Researcher: The target is a PylC N-terminal domain-containing protein from Pedobacter: MKILITGGKSATALKLLKAFTEHEMVLADYDEVPSFSSAAYRFVSLGAKNEDTLAHTLLNNCLDENVAAILPLHDFEIEALAKATILFKEFNIEVLLPNQGDLMQYLNSKKSTNWAVFNHGNLIFATEPNETLIALAQATHLNGAYYVSEDDGQLNLALITI

The starting binder is a nanobody, numbered sequentially along its chain: EVQLVESGGGLVQPGGSLRLSCAASGRTSSIRPLGWFRQAPGQEREFVALIGWLGSLADYSDSAKGRFTISRDNAKNTVYLQMNSLKPEDTGVYFCAARPRGRRGYGYWGQGTQVTVSS

Predicted starting complex, target first:
């Protein structure tokens, strides 16, 4: 299965590769990207950023790279892709984001050294797995990558963005 | 092996409407998705709208949202772009385009139809 991560020039994208060691990875970003690659991943340019056509640009690149999933990291991509999840599924491409209706509860700036990735409520990777986190993700069919922290004794999930 | 022919362009006043058509012929089962692009003088071609193969799911550029509607008639192999509340900045040549299955990029393009919005 091939997965595309946007914000591919960022340290955050490189960190997230730990969650996807069994996958072919495409690190994508706008404008120029490094020309080299490794066994684990390669870079792809998305071309010039155009916020008016974000969903089309990302779908087109996903089709060009023949990926099965996209994990968007740029904060300016999130709303556009969350609205387009069903369109991407028509082309057999999973968007690794929470459902659009749930998006607001995960849009906060609280970063953590603790993070996790979920796909359809299933744990893919966690720096510190725990039963409360896993149960919550299963109950909500959680999808995407999140910083995991605790606010006043309550679990906090913040969508990873750059 | 796929041909796309646009029609319906013309001159219209600001605030007016036009309906563009894109008729597809040839091996039309080999293409997905179908979309509209436009090119103003001195500018690069820009995305306007895209429709999925079911005909009920569409994506629009921000400049098109709320004013333009893409639709398709699969029995006629035709895609439509209804353009309402037209503005001078909508002026340009409008192209229909399609992606062949299993290939990079939009590989099929029509000849274009001119849309001019001027008082």
């Amino acid at each position: 299965m091939k997965i595309l991560i946007t914000g591919g020039k960022s340290a955050t994208a490189l960190k997230l590769l730990k969650a996807f060691t069994e996958h072919e990875m495409v690190l994508a970003d706008y404008d120029e990207v490094p020309s080299f690659s490794s066994a684990a991943y390669r870079f792809v340019s998305l071309g010039a950023k155009n916020e008016d056509t974000l969903a089309h640009t990302l779908l087109n690149n996903c089709l060009d790279e023949n990926v099965a999933a996209i994990l968007p990291l740029h904060d300016f991509e999130i709303e556009a892709l969350a609205k387009a999840t069903i369109l991407f599924k028509e082309f057999n491409i999973e968007v690794l984001l929470p459902n659009q209706g749930d998006l607001m509860q995960y849009l906060n700036s609280k970063k953590s050294t603790n993070w996790a990735v979920f796909n359809h409520g299933n744990l893919i990777f966690a720096t510190e797995p725990n039963e409360t986190l896993i149960a919550l993700a299963q109950a909500t069919h959680l999808n995407g990558a999140y910083y995991v922290s605790e606010d006043d004794g309550q679990l906090n999930l913040a969508l990873i963005t750059i | 092996e796929v041909q796309l022919v646009e029609s319906g362009g013309g001159l219209v006043q600001p605030g007016g409407s036009l309906r563009l058509s894109c008729a597809a012929s040839g091996r039309t089962s080999s293409i997905r998705p179908l979309g509209w692009f436009r090119q103003a003088p001195g500018q690069e071609r820009e995305f306007v709208a895209l429709i999925g193969w079911l005909g009920s799911l569409a994506d629009y550029s921000d400049s098109a949202k709320g004013r333009f509607t893409i639709s398709r008639d699969n029995a006629k192999n035709t895609v439509y772009l209804q353009m309402n509340s037209l503005k001078p900045e909508d002026t340009g040549v409008y192209f229909c385009a399609a992606r062949p299955r299993g290939r990079r990029g939009y590989g099929y393009w029509g000849q274009g139809t001119q849309v001019t919005v001027s008082s």

Where does it sit?

Modeller: On a mostly helical surface, where target Leu59, Leu63, Ile86, Leu87 and Phe91 offer hydrophobic contacts, His56 and Asn60 polar ones, and Asp52, Asp64, Glu65 and Glu90 negative charge. All structures and outcomes here are computed predictions, with no binding measurements behind them.

Researcher: The first round changes binder Pro33→Leu, in CDR1, where proline rests against target Phe91. What happens?

Modeller: It outperforms the start by a wide margin in silico and becomes the working design. Leucine keeps that contact, while a backbone hydrogen bond to target Glu90 forms at binder Gly55, replacing those from Trp53 and Leu54. A larger hydrophobic side chain or a freer backbone may seat the loops better.

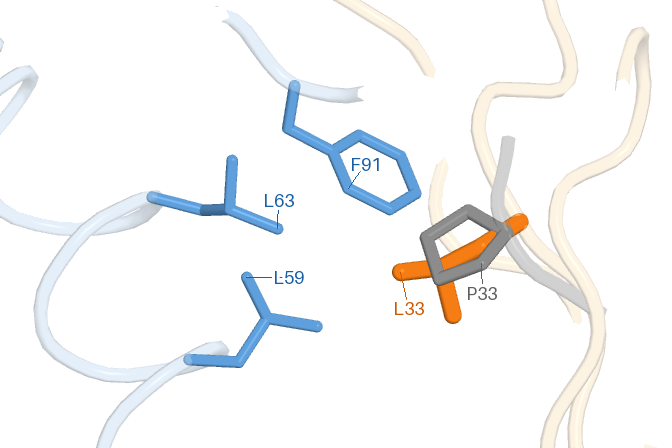
Pro33→Leu by target Leu59, Leu63 and Phe91, with the old side chain gray, the new orange and target residues blue. Each close-up shows one of several predicted models, with close polar atoms joined by dashes; a bond that most other predictions lack is treated as absent in the text.

Researcher: What about Arg32→Val, Gly55→Ile and Gly105→Lys, one in each CDR? Arg32 touches target Phe91, and the glycine backbones hydrogen-bond to target Glu90 and Asp64, respectively.

Modeller: Together they are predicted to destabilize the complex severely, leaving no reliable placement. The glycine sites may lack room, but no single change can be blamed.

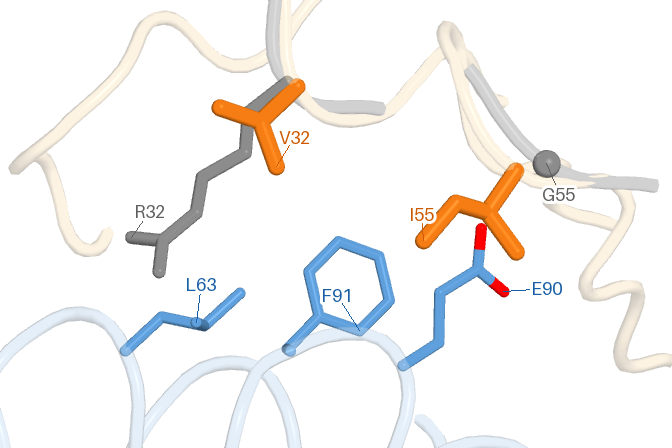
Gly55→Ile and Arg32→Val on the earlier pose, with target Leu63, Glu90 and Phe91.

Researcher: And Leu57→Pro with Arg104→Asn? In CDR2, Leu57 contacts target Ile86, Leu87 and Glu90; in CDR3, Arg104 bonds to target Asp64's backbone and forms a salt bridge with target Glu65.

Modeller: The pair underperforms badly in silico, with no trustworthy pose. Proline could distort the backbone, and asparagine gives up a complementary charge; either might be responsible.

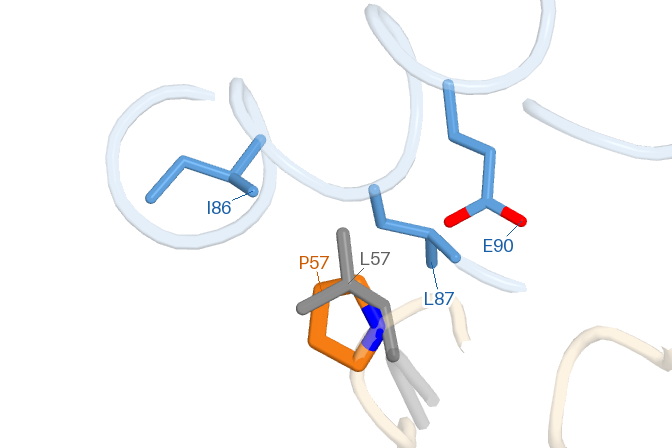
Leu57→Pro beside target Ile86, Leu87 and Glu90.

Researcher: Leu54 in CDR2 only grazes target Glu90. What does Leu54→Glu do?

Modeller: It is predicted to stabilize the complex and is kept. Glutamate makes the same marginal contact, so the contacts don't explain the gain.

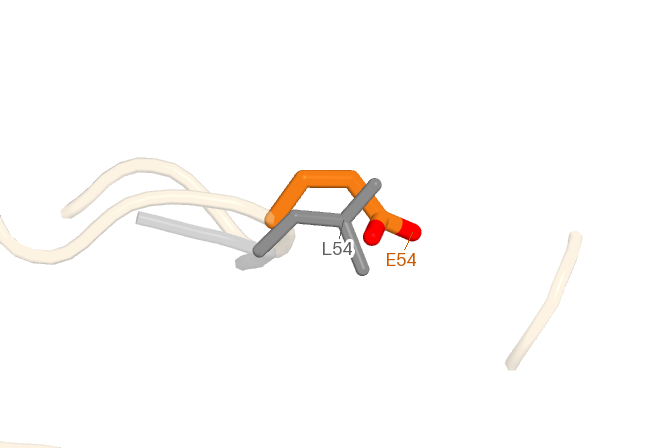
Leu54→Glu on the binder.

Researcher: Next come Arg32→Ser and Tyr106→Trp. Arg32 lies against target Phe91, while Tyr106 in CDR3 touches and hydrogen-bonds to target His56.

Modeller: This variant greatly underperforms in silico and cannot be placed with confidence. Tryptophan is bulkier and lacks the hydroxyl, which may matter, though serine could contribute too.

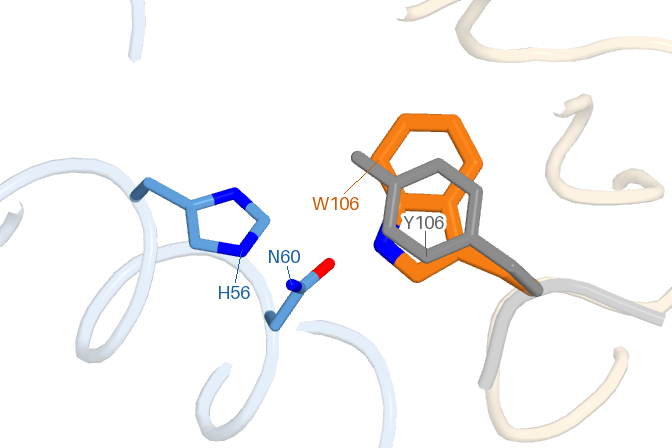
Tyr106→Trp near target His56 and Asn60.

Researcher: And Arg32→Phe alone, at that contact with target Phe91?

Modeller: It underperforms in silico. The ring reaches target Leu63 as well, but binder Asp59 loses its hydrogen bond to target His56's backbone. Fitting a rigid ring may shift the binder.

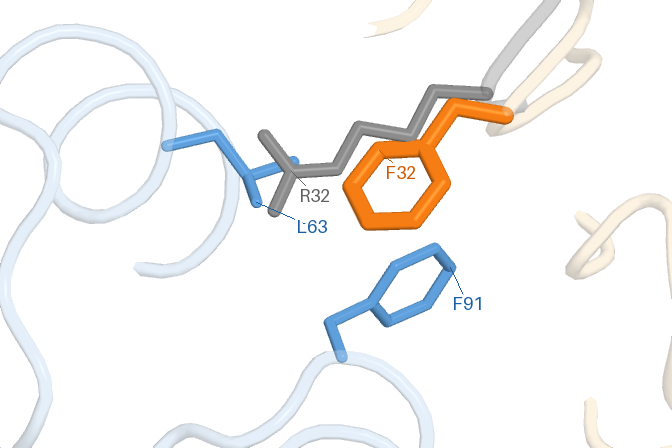
Arg32→Phe with target Leu63 and Phe91.

Researcher: How does Ala58→Val fare, where CDR2 just brushes target Leu87?

Modeller: It is predicted to destabilize the complex. Valine finds no steady partner. Binder Arg99 gains a hydrogen bond to target Asn60, but binder Leu50 loses target Leu87 and binder Asp59 its bond to target His56. The effect seems indirect.

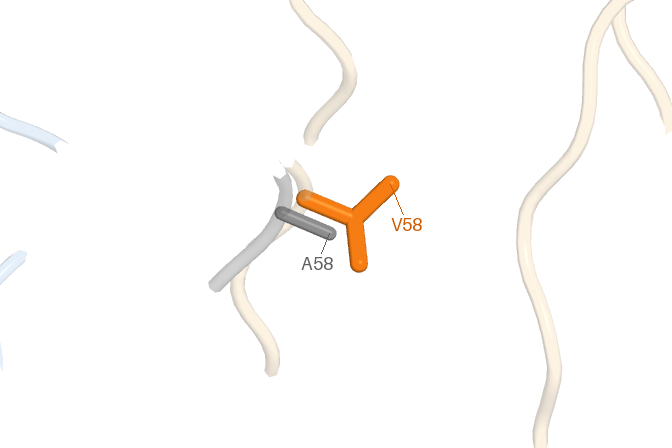
Ala58→Val on the binder.

Researcher: Now Arg32→Pro, Gly55→Arg and Arg99→Leu. The first two positions meet target Phe91 and Glu90; Arg99, in CDR3, leans on target Leu63 and forms a salt bridge with target Asp64.

Modeller: The trio underperforms heavily in silico, and its placement is uncertain. Leucine cannot form that salt bridge, a plausible cause that this round doesn't isolate.

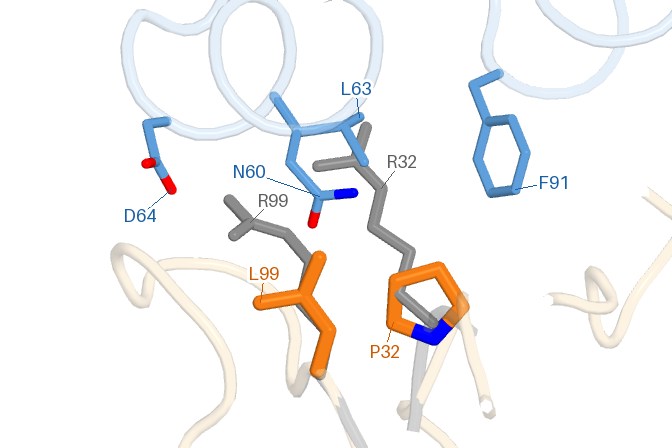
Arg99→Leu and Arg32→Pro on the earlier pose, with target Asn60, Leu63, Asp64 and Phe91.

Researcher: What if Arg99→Phe alone replaces that partner of target Leu63 and Asp64?

Modeller: It is predicted to destabilize the complex sharply, and no dependable pose emerges. Hydrophobic bulk apparently cannot substitute for the charge pair.

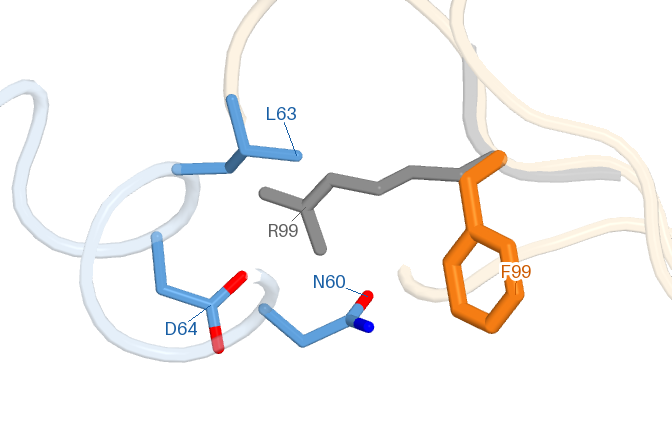
Arg99→Phe on the earlier pose, with target Asn60, Leu63 and Asp64.

Researcher: Then Arg32→Leu with Ser56→Gly? Arg32 still touches target Phe91, and Ser56 in CDR2 skims target Glu90.

Modeller: They outperform the working design in silico, and both carry forward. Leu32 contacts target Leu63 and Phe91, the backbones of binder Gly56 and Leu57 bond to target Glu90, and Arg99 bonds to target Asn60. Leucine may suit the hydrophobic patch while glycine lets CDR2 turn closer, but their shares can't be separated.

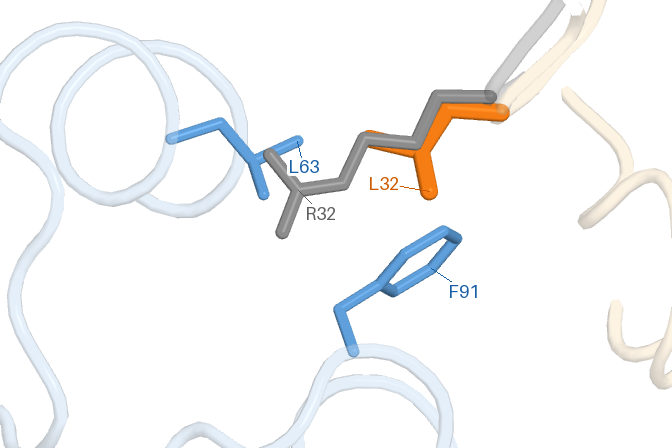
Arg32→Leu beside target Leu63 and Phe91.

Researcher: What follows from Tyr106→Ser, given tyrosine's packing and hydrogen bond with target His56?

Modeller: A large predicted destabilization of the complex, without a credible pose. Serine has a hydroxyl too, but probably lacks the ring's reach and packing surface.

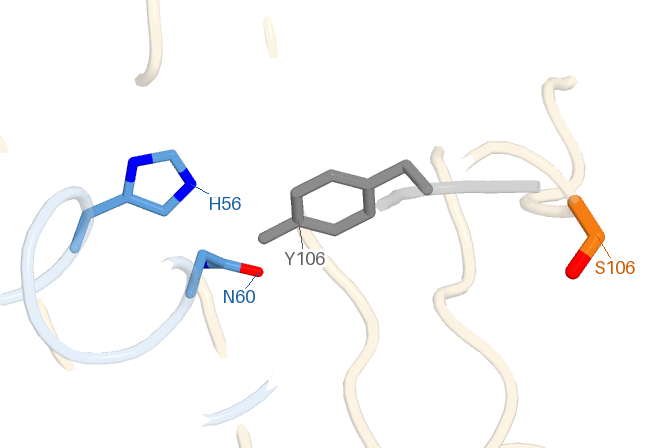
Tyr106→Ser on the earlier pose, with target His56 and Asn60.

Researcher: Arg99 now engages target Asn60, Leu63 and Asp64. How about Arg99→Trp?

Modeller: In silico it underperforms drastically, with no reliable placement. The broad, neutral ring presumably cannot mimic arginine's flexible stem and charged tip.

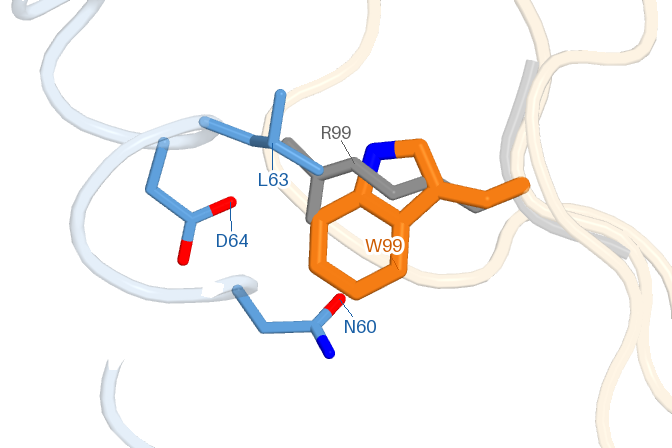
Arg99→Trp on the earlier pose, with target Asn60, Leu63 and Asp64.

Researcher: And Leu33→His with Gly56→Asp? Leu33 sits against target Phe91, and Gly56's backbone bonds to target Glu90.

Modeller: These are predicted to destabilize the complex. Histidine keeps the contact and adds a hydrogen bond to target Asn60, but binder positions 56 and 57 lose their bonds to target Glu90. Aspartate may be repelled there, or histidine may suit the hydrophobic patch poorly.

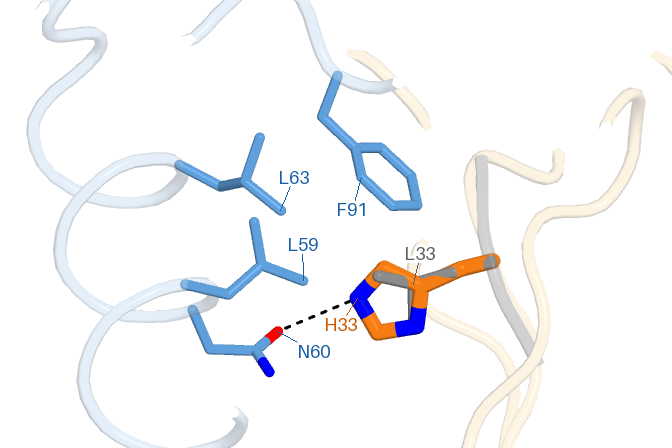
Leu33→His among target Leu59, Asn60, Leu63 and Phe91.

Researcher: Consider Leu57→Ala, Ala58→Thr and Gly107→Ala. Leu57 touches target Ile86, Leu87 and Glu90; neither Ala58 nor CDR3's Gly107 has a steady target contact.

Modeller: The combination outperforms in silico and joins the working design. Ala57 retains target Leu87 and the backbone bond to target Glu90. Binder Tyr106 gains contact with target Asn60, while Leu32 loses target Leu63. A large side chain at 57 seems dispensable, though which change helps is unclear.

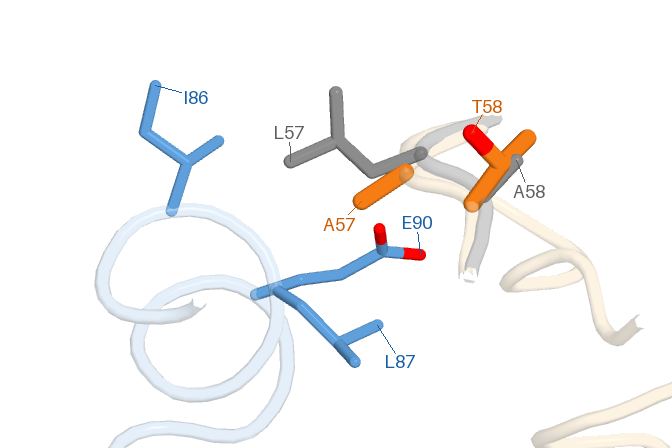
Leu57→Ala and Ala58→Thr near target Ile86, Leu87 and Glu90.

Researcher: Gly55 bonds to target Glu90 through its backbone. What does Gly55→Leu bring?

Modeller: It performs about the same in silico, so glycine stays. Leucine preserves the bond and nestles against target Glu90, and binder Glu54 adds a backbone bond there. The extra contacts bring no evident benefit.

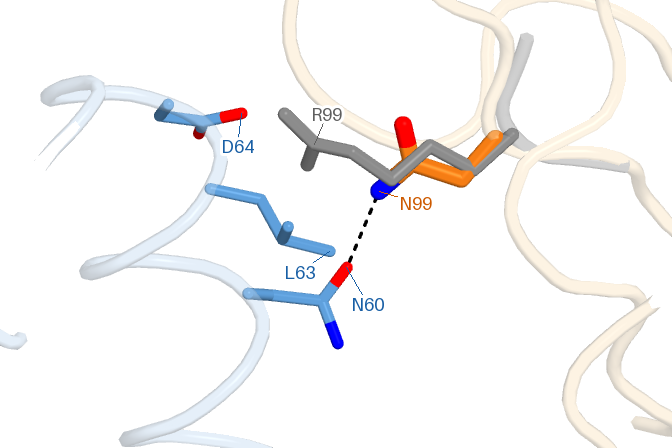
Gly55→Leu beside target Glu90.

Researcher: What about Arg99→Asn, where arginine meets target Asn60, Leu63 and Asp64?

Modeller: It is predicted to destabilize the complex greatly. Of those contacts, only the hydrogen bond to target Asn60 survives, suggesting that polarity without length and charge is insufficient.

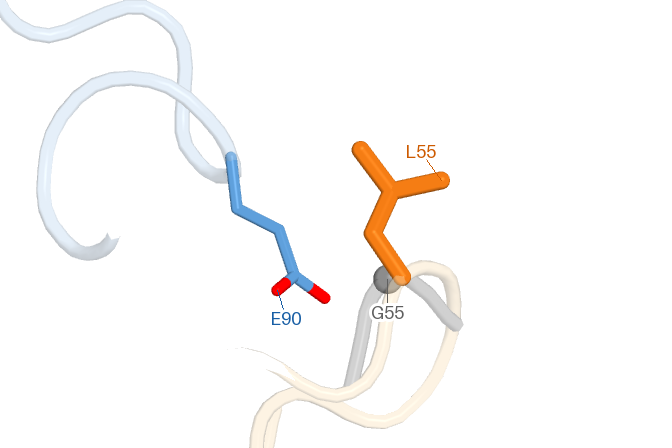
Arg99→Asn with target Asn60, Leu63 and Asp64.

Researcher: And Arg99→Val, facing the same three residues?

Modeller: Valine underperforms severely in silico. It hardly reaches target Asn60, and binder Tyr106 loses its contact with that residue. It is probably too short and too nonpolar.

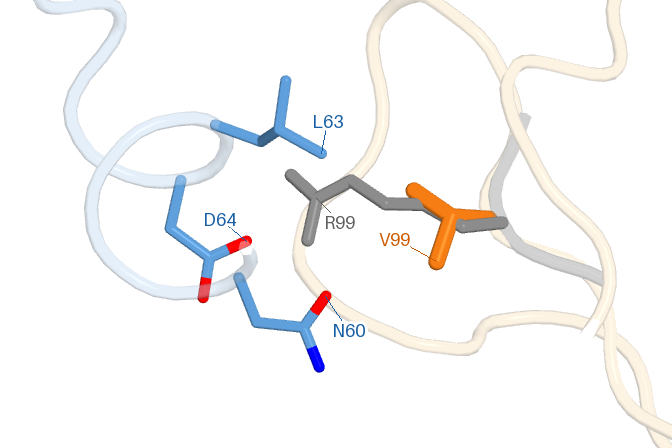
Arg99→Val with target Asn60, Leu63 and Asp64.

Researcher: How does Arg99→His do at those same contacts?

Modeller: It underperforms in silico, though less severely. Histidine hydrogen-bonds to target Asn60 and Asp64 and touches target Leu63, perhaps recovering part of arginine's role without the salt bridge. Binder Asp62 and Arg104 lose their bonds to the backbones of target Asp52 and Asp64, respectively.

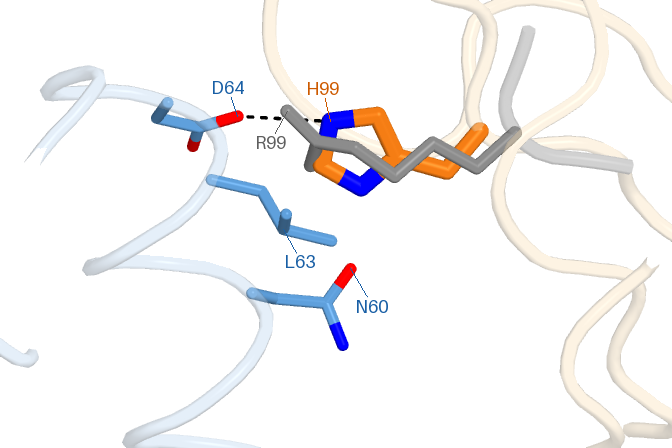
Arg99→His with target Asn60, Leu63 and Asp64.

Researcher: Which design is best overall?

Modeller: The one carrying Arg32→Leu, Pro33→Leu, Leu54→Glu, Ser56→Gly, Leu57→Ala, Ala58→Thr and Gly107→Ala, which far outperforms the start in silico: EVQLVESGGGLVQPGGSLRLSCAASGRTSSILLLGWFRQAPGQEREFVALIGWEGGATDYSDSAKGRFTISRDNAKNTVYLQMNSLKPEDTGVYFCAARPRGRRGYAYWGQGTQVTVSS

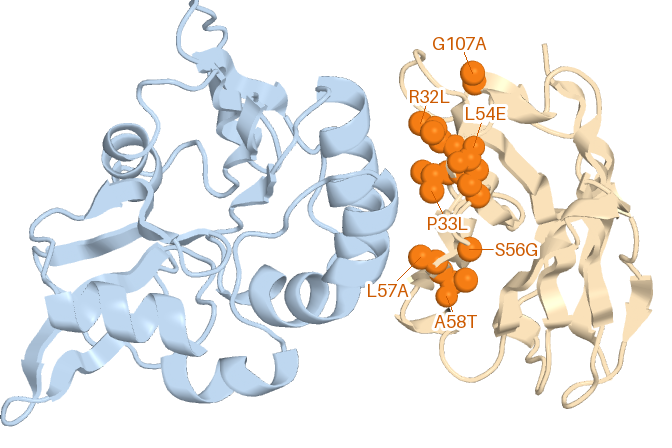
The final complex, target pale blue and binder pale orange, with changed side chains as orange spheres.

Researcher: So what does this target want from a binder?

Modeller: The predictions favor arginine at binder position 99, spanning target Asn60, Leu63 and Asp64, and tyrosine at 106, against target His56 and Asn60. By target Phe91 they favor leucine at 33 and, less certainly, 32. Target Glu90 is met by the binder's backbone at 55 to 57, where small residues suffice. Glutamate at 54 is favored for unclear reasons.

Binder Arg104 and Gly105 hold the acidic edge at target Asp64 and Glu65, and binder Phe37, Phe47, Leu50 and Asp59 surround target His56, though no round isolates their roles. The predictions argue against replacing Arg99 or shrinking Tyr106, against phenylalanine at 32 or valine at 58, and, from combined changes only, against aspartate at 56 or proline at 57.